Minibinder variants against a Uma2 family endonuclease

The target was a Uma2 family endonuclease from Clostridium perfringens.

Target sequence: MGVPDAKIYTLDEYNKLRESSKDLYEFIDGEIIKLWSPSTMHQTVALNLGMELKKYFSKSKCKVMLAPYDVFLSKDDIKTDVVIPDISVMCDKSGFDDKRYKGVPTLIGV

Starting binder: SLEERITRELMKEIVEALPELLKSGASAVVISLDAPDDEDDEEFEYSISPVSKPSDEAIDEIKRVIKEARRRRRRRRRRRR

Predicted structure:
């Protein structure tokens, strides 16, 4: 009986998967993690929390985002992790790209 | 309702954490929600993890929290269909 091999992917392999699938996947430390539908309770709290956060930040520069929306935790296009939080708040708007955020959000809800 | 109480408690804790994080520079707060699928009245668990300035150490902490949340949800899904 051998030791099980670890499955580590490159970011390029992850990107190809995302282009060829309708499912949502995260990429963390070379691991590809499939996302599943949340429970009703989880989704209800996430929506309510998003509403309260939007109210709280209504007069600020911060932007409140809901999933699905890719967050690249690093500005490095070659070495980064990719997460898809249910909720995020970005107060540094320089991280917004056309279709993603690059950087660490002020708040991350999963 | 339970959802409204959880949301209110979460917001209270977030509002308490955010001002110091914002004053101290680039900080992050990670929230993990862990709602049971099968029961209306069981504990809805959450955690709030303030993270220091963005850096490799801060990103590692964020990743650890997210990975643990994803692992717990994956285990629940396998046991319950």
């Amino acid at each position: 009986m051998g030791v099980p091999d670890a499955k580590i992917y490159t970011l390029d392999e992850y990107n190809k998967l995302r282009e060829s699938s309708k499912d949502l996947y995260e990429f963390i430390d070379g691991e590809i993690i499939k996302l599943w539908s949340p429970s009703t309770m989880h989704q209800t709290v996430a929506l309510n929390l998003g509403m309260e956060l939007k109210k709280y930040f209504s007069k600020s520069k911060c932007k409140v985002m809901l999933a699905p929306y890719d967050v690249f935790l690093s500005k490095d296009d070659i070495k980064t992790d990719v997460v898809i939080p249910d909720i995020s708040v970005m107060c540094d708007k320089s991280g917004f790209d056309d279709k993603r955020y690059k950087g660490v959000p002020t708040l991350i809800g999963v | 309702s339970l959802e409204e109480r959880i949301t209110r408690e979460l917001m209270k804790e977030i509002v308490e954490a955010l001002p110091e994080l914002l004053k101290s520079g680039a900080s992050a707060v990670v929230i993990s929600l862990d709602a049971p699928d099968d029961e209306d009245d069981e504990e809805f668990e959450y955690s709030i993890s303030p993270v220091s300035k963005p850096s490799d150490e801060a990103i590692d902490e964020i990743k650890r929290v997210i990975k643990e949340a994803r692992r717990r949800r994956r285990r629940r899904r396998r046991r319950r269909r």

All structures and changes in binding described here were computed, and none was checked by experiment.

1. The first variant made the binder swaps Glu3Gln/Ile6Phe/Ile62Phe/Lys63Gln. Glu3 and Ile6, in helix 1, touched target Val45; in helix 2, Ile62 lay against target Ile108 and Lys63 formed salt bridges with target Asp29 and Asp81. Predicted affinity decreased, so the starting design remained the baseline. Phe62 also reached target Leu73 and Val104, while Gln63 traded both salt bridges for a hydrogen bond to Asp81. Lost charge pairing or added bulk may have contributed.

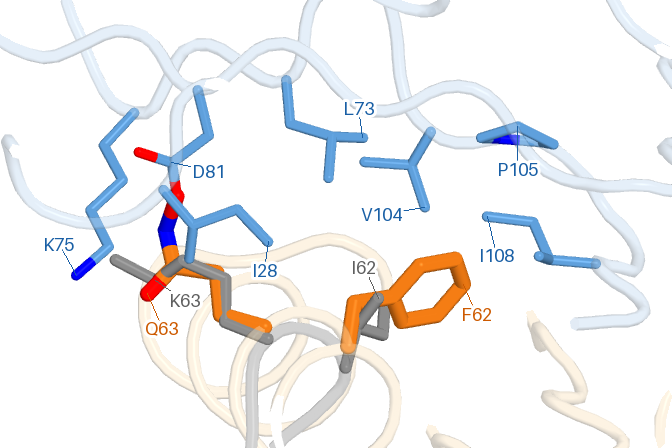
Lys63Gln and Ile62Phe near target Ile28, Asp81 and Ile108, with old side chains gray, new ones orange and target residues blue. Each close-up shows one of several predicted models, with close polar atoms joined by dashes; the text counts only contacts that most of the models share.

2. Leu10Asp/Val15Leu/Ile62Leu/Ile66Leu altered both helices, where the original residues touched target Leu49, Tyr56, Ile108 and Val83/Val110, respectively. The set was predicted to be tolerated, and the baseline stayed. Leu62 and Leu66 kept the same hydrophobic partners, and Leu15 shifted to target Glu52. Asp10 made no lasting contact, suggesting that packing there was dispensable.

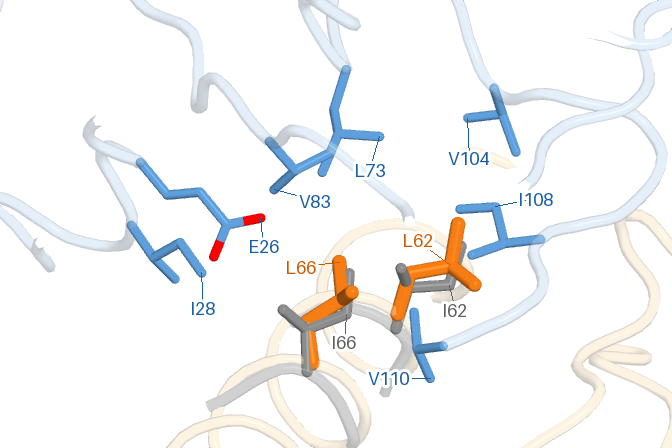
Ile66Leu and Ile62Leu beside target Val83, Ile108 and Val110.

3. Ile62Asn/Lys67Tyr/Ala69Leu/Arg70His changed helix 2. Ile62 touched target Ile108, Ala69 grazed target Val110, and Lys67 and Arg70 paired with target Asp29 and Glu26. This variant was predicted to bind worse and was dropped. Asn62 lost its contact, Leu69 added nothing, and Tyr67 and His70 made hydrogen bonds, to target Glu31 and Glu26, instead of salt bridges. A polar residue facing a hydrophobic patch and less charge pairing were both plausible causes.

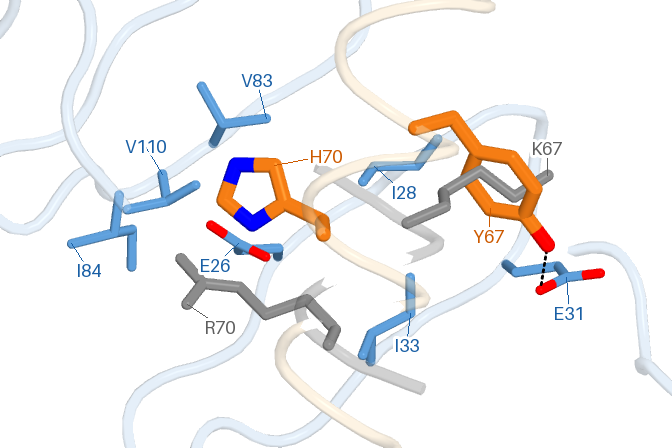
Arg70His and Lys67Tyr near target Glu26, Ile28 and Glu31.

4. Val15Ile enlarged a helix 1 residue resting on target Tyr56. Predicted affinity held level, as did the baseline. Isoleucine met the same ring, its extra carbon finding no new partner.

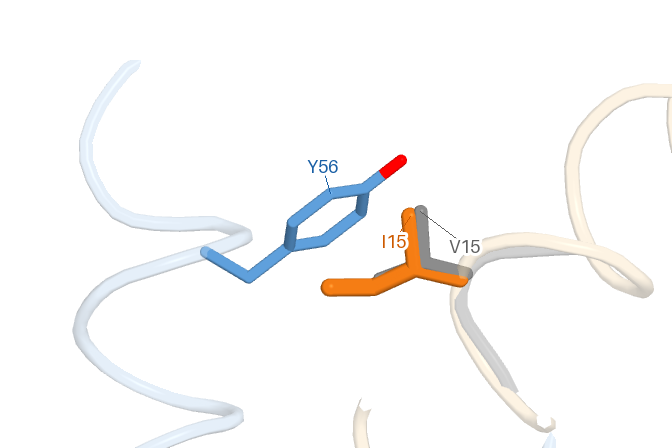
Val15Ile beside target Tyr56.

5. Next came Ser27Phe/Leu33Phe/Asp37Asn/Lys63Asn. In strand 1, Ser27 skimmed target Pro105 and Thr106, and Leu33 sat against target His42 and Val45. Loop residue Asp37 grazed target Ser39, and Lys63 held its two salt bridges. Predicted binding was little changed, and the swaps were not kept. Phe27 met target Thr106, and Phe33 added target Ala46, Gly109 and Val110. Asn63 lost the salt bridges, so either these were dispensable or the new packing compensated.

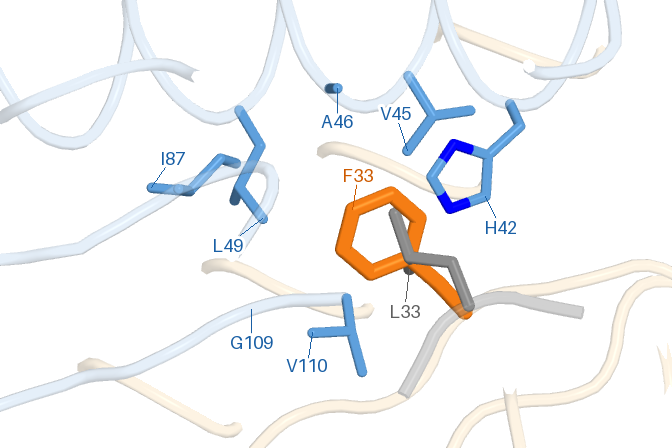
Leu33Phe among target His42, Val45, Ala46 and Val110.

6. Ser27Ala removed a hydroxyl from the strand residue bordering target Pro105 and Thr106. It was predicted to be neutral and was not adopted. Alanine made similarly faint contact, suggesting that the hydroxyl had contributed little.

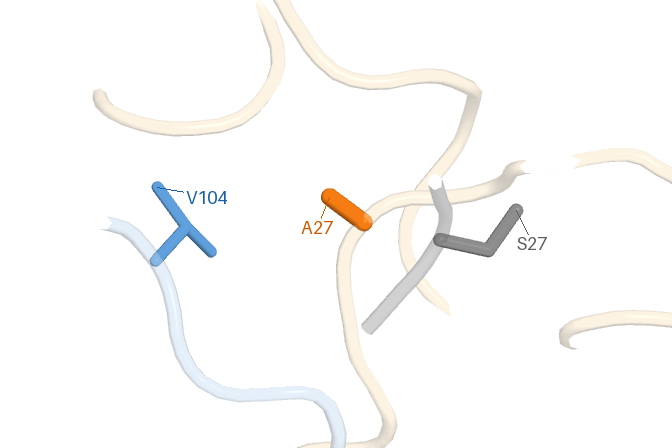
Ser27Ala near target Val104.

7. Ala28Ile enlarged the next strand residue, which brushed target Val104, Pro105 and Thr106. No clear change in affinity was predicted, and the baseline stood. The isoleucine settled against Val104, apparently too small a gain to matter.

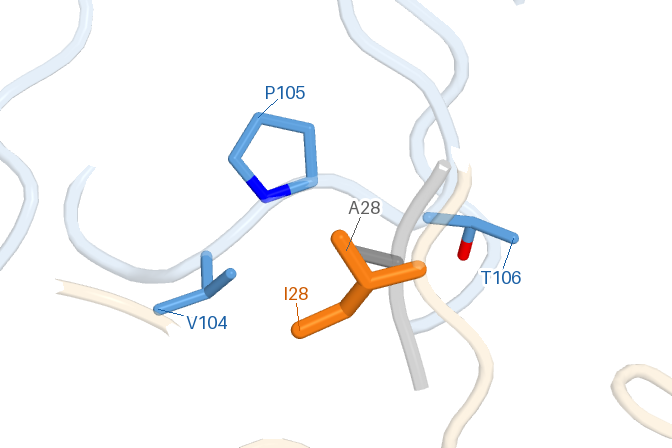
Ala28Ile beside target Val104, Pro105 and Thr106.

8. In Leu10Ile/Leu33Val/Asp37Trp/Arg70Tyr, the first three original residues touched target Leu49, His42/Val45 and, faintly, Ser39. Arg70 paired with target Glu26 and lay across target Ile33, Leu35 and Val110. The variant was predicted to be tolerated but was not retained. Ile10 kept its partner, Val33 made only backbone hydrogen bonds, and Trp37 found no steady contact. Tyr70 hydrogen-bonded to Glu26 and still touched Ile33, perhaps partly standing in for arginine.

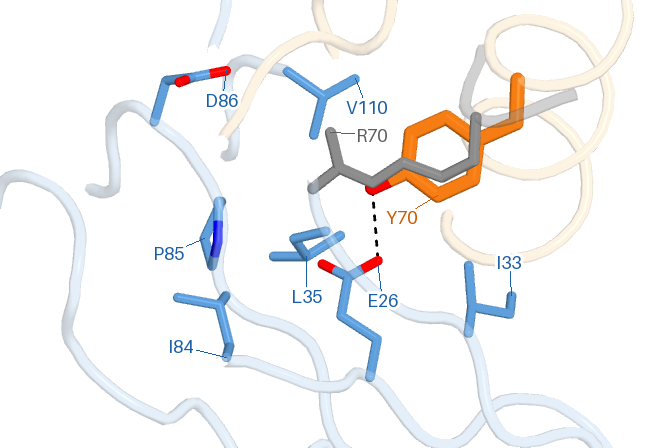
Arg70Tyr near target Glu26, Ile33 and Leu35.

9. Met11Tyr put a ring in helix 1, where methionine contacted target Leu49, Glu52 and Leu53. Predicted affinity stayed about the same, leaving the baseline in place. Tyrosine kept those partners and added target Tyr56, so the site seemed to have room for a ring without rewarding it.

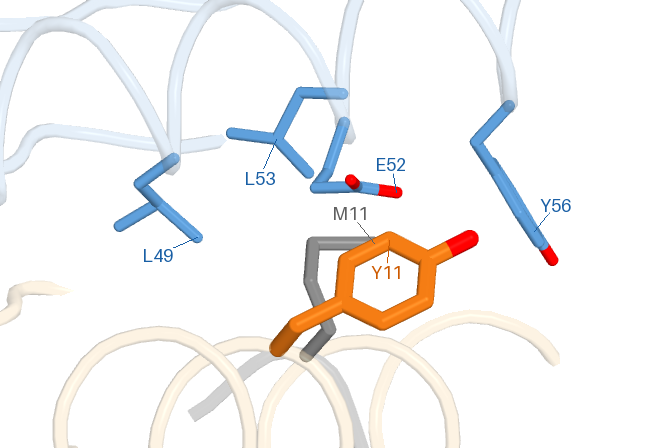
Met11Tyr against target Leu49, Glu52, Leu53 and Tyr56.

10. Ser24Glu/Ala28Ser/Val29Ala/Arg64Glu included two helix residues, Ser24 and Arg64, without steady target contacts. Ala28 brushed target Pro105 and its neighbors, and Val29 paired its backbone with target Thr106 and Ile108. The predicted effect was neutral, and nothing was carried forward. Ser28 hydrogen-bonded to the Pro105 backbone, while Glu64 sat near the like charge of target Asp29. Ala29 preserved the strand pairing, which runs through main-chain atoms.

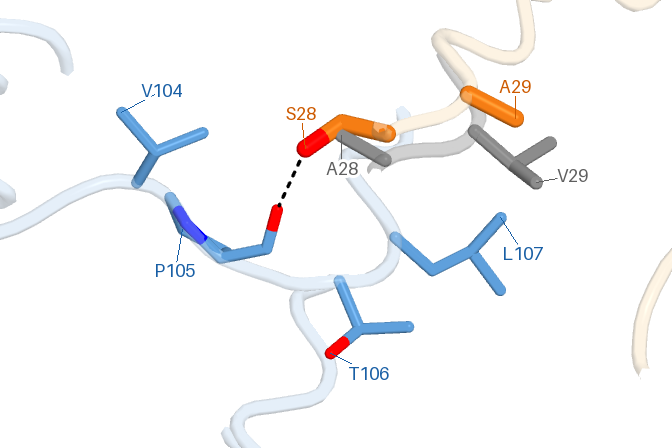
Val29Ala and Ala28Ser alongside target Pro105, Thr106 and Leu107.

11. Ile14Val/Val15Ile/Ile31Val/Asp37Val followed. Ile14 and Ile31 both touched target Leu107, and Ile31 also paired its backbone with target Ile108 and Val110; Val15 met target Tyr56, and Asp37 grazed target Ser39. The variant was predicted to bind about as well as the baseline, which stayed. Ile15 kept its contact, but Val14 and Val31 only skimmed the target, suggesting some slack around Leu107.

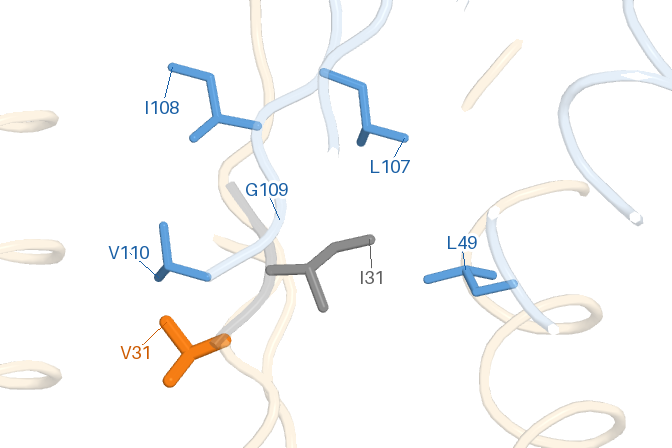
Ile31Val near target Leu107, Ile108 and Val110.

12. Ile31Val was then made alone, shortening the strand residue that rested on target Leu107. Predicted affinity increased, and this variant became the baseline. Val31 only grazed target Val110, and backbone pairing was lost at binder positions 29 and 31. Binder Leu18, Leu22 and Ser27 gained contacts with target Tyr56, Cys91 and Pro105, respectively. These shifts did not clearly explain the gain, which the accompanying swaps in variant 11 may have masked.

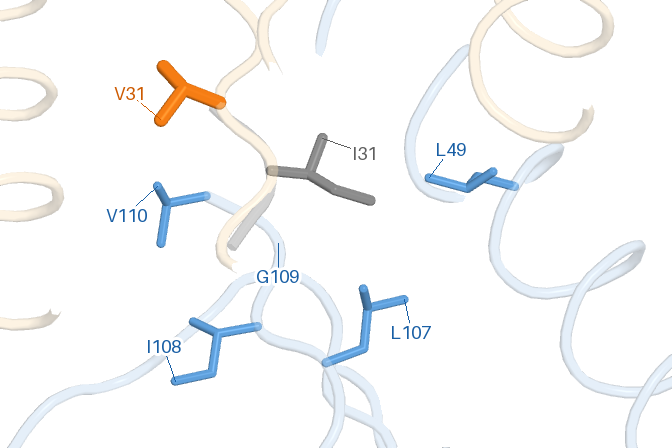
Ile31Val on its own, near target Leu49, Leu107 and Val110.

13. Glu3Gln/Val29Ala/Asp34Leu/Phe44Tyr was built on that baseline. Glu3 and loop residue Phe44 touched target Met41, Val29 skimmed target Ile108, and Asp34 hydrogen-bonded to target Ser39. The swaps were predicted to be tolerated and were not kept. Gln3 touched only target Thr44, and Leu34 and Tyr44 lost their contacts. Backbone pairing returned at binder positions 29 and 31, possibly offsetting those losses.

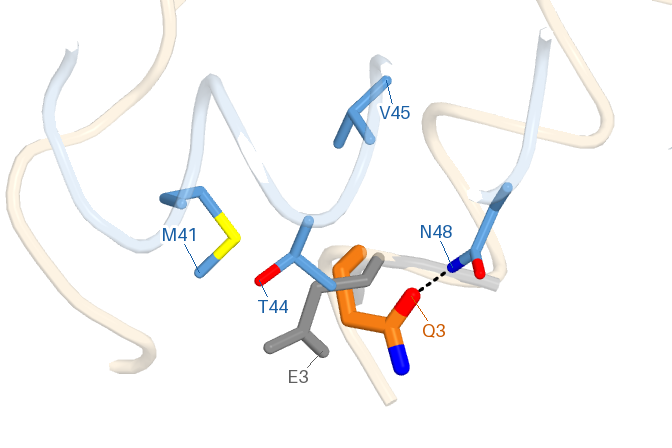
Glu3Gln near target Met41, Thr44 and Val45.

14. Leu2Tyr/Pro19Glu/Ser27Ala/Pro54Lys spanned helix 1, the strand and a loop. Leu2 touched target Met41, Pro19 had no steady partner, Ser27 hydrogen-bonded to the backbone of target Pro105, and Pro54 lay on target Val104. The combination was predicted to be advantageous and became the baseline. Tyr2 kept Met41, Ala27 made faint contact, and Glu19 and Lys54 made no lasting ones. Binder Val29 regained its backbone pairing. Replacing proline in helix 1 may have steadied the fold, but no single swap could be credited.

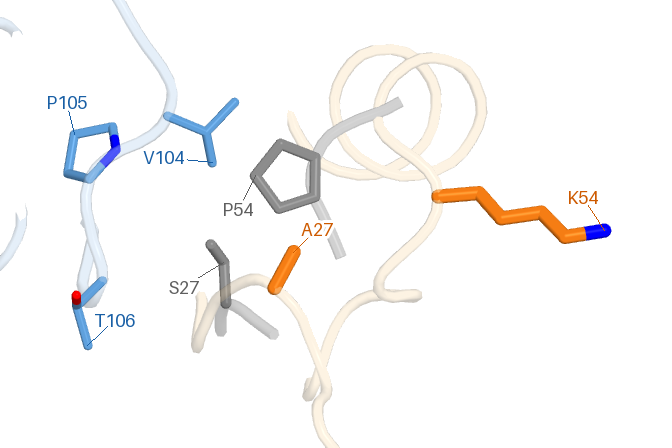
Ser27Ala and Pro54Lys near target Val104, Pro105 and Thr106.

15. Glu3Ala/Ala27Trp/Leu33Ala/Arg77Lys came next. Glu3 touched target Thr44 and Val45, Ala27 skimmed target Pro105 and Thr106, Leu33 nestled among target His42, Ala46 and Val110, and Arg77, in helix 2, lay on target Trp36. Predicted affinity decreased sharply, and the variant was discarded. Ala3 lost Val45 and Ala33 kept only its backbone bond, while Trp27 and Lys77 changed no contacts. Thinner packing against the target helix may have mattered, although Val33 had also lost packing in a tolerated variant.

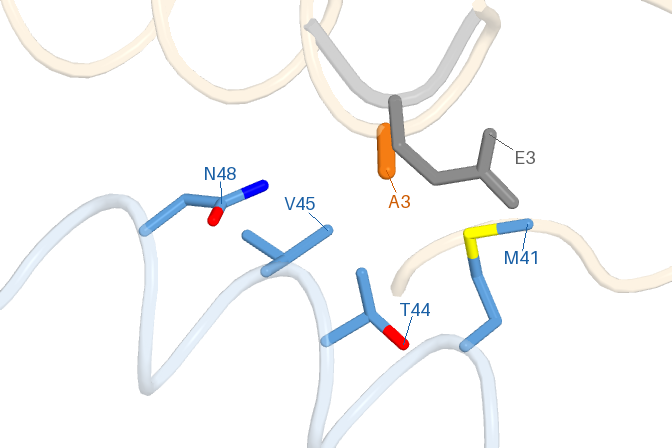
Glu3Ala near target Met41, Thr44 and Val45.

16. Ile14Tyr/Ser32Trp/Ala35Tyr/Lys67Trp introduced four aromatic rings. Ile14 touched target Leu49, strand residue Ser32 grazed target Val110, loop residue Ala35 met target Met41 and His42, and Lys67 paired with target Asp29. The set was predicted to be highly damaging, so the baseline stayed. Every ring found target contacts, but the Lys67 salt bridge disappeared and binder Leu33 lost target His42 and Ala46. Tyr35, now against His42 and Val45, may have crowded Leu33 out.

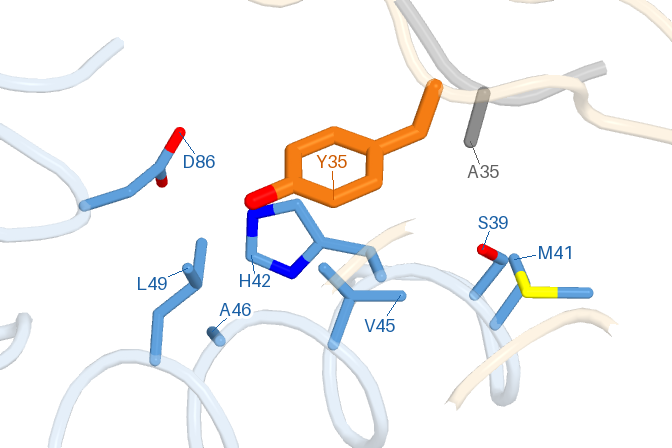
Ala35Tyr among target Met41, His42 and Val45.

17. Leu22Lys added a charge at a helix 1 position with no steady target contact. Predicted binding was essentially unchanged, and the swap was not adopted. Lysine likewise stayed clear of the target.

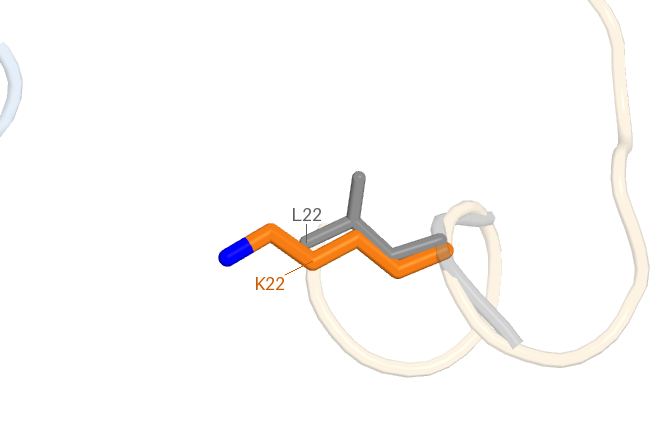
Leu22Lys, with no target residue close enough to be drawn.

The best design was variant 14, carrying Leu2Tyr/Pro19Glu/Ser27Ala/Ile31Val/Pro54Lys. It was predicted to bind far better than the starting design, with a confidently modelled interface.

Final binder: SYEERITRELMKEIVEALEELLKSGAAAVVVSLDAPDDEDDEEFEYSISPVSKKSDEAIDEIKRVIKEARRRRRRRRRRRR

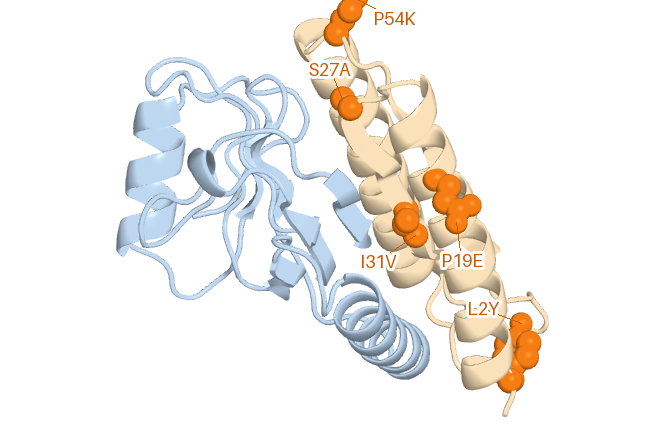
The final complex, with the target pale blue, the binder pale orange and side chains that differ from the start as orange spheres.

The predictions favored a binder that covered three surfaces. Helix 1 ran along the target helix from Met41 to Phe57, with largely hydrophobic side chains at binder positions 2, 6, 11, 14, 15 and 18. Strand 1 paired with target Thr106, Ile108 and Val110 through binder positions 29, 31 and 33; valine was preferred to isoleucine at 31, and leucine, phenylalanine or valine was accepted at 33. Helix 2 placed aliphatic residues at 59, 62 and 66 against target Leu73, Val83, Val104, Ile108 and Val110. Its Lys63, Lys67 and Arg70 met target Asp81, Asp29 and Glu26, although tolerated variants lacked each of these pairings in turn.

The predictions argued against trimming binder positions 3 and 33 to alanine together, loading 14, 32, 35 and 67 with rings, or combining a polar residue at 62 with lost positive charges on helix 2. Each warning came from grouped swaps, so none convicted a single residue. Extra contacts from a larger side chain alone, as at 11 and 28, brought no predicted gain.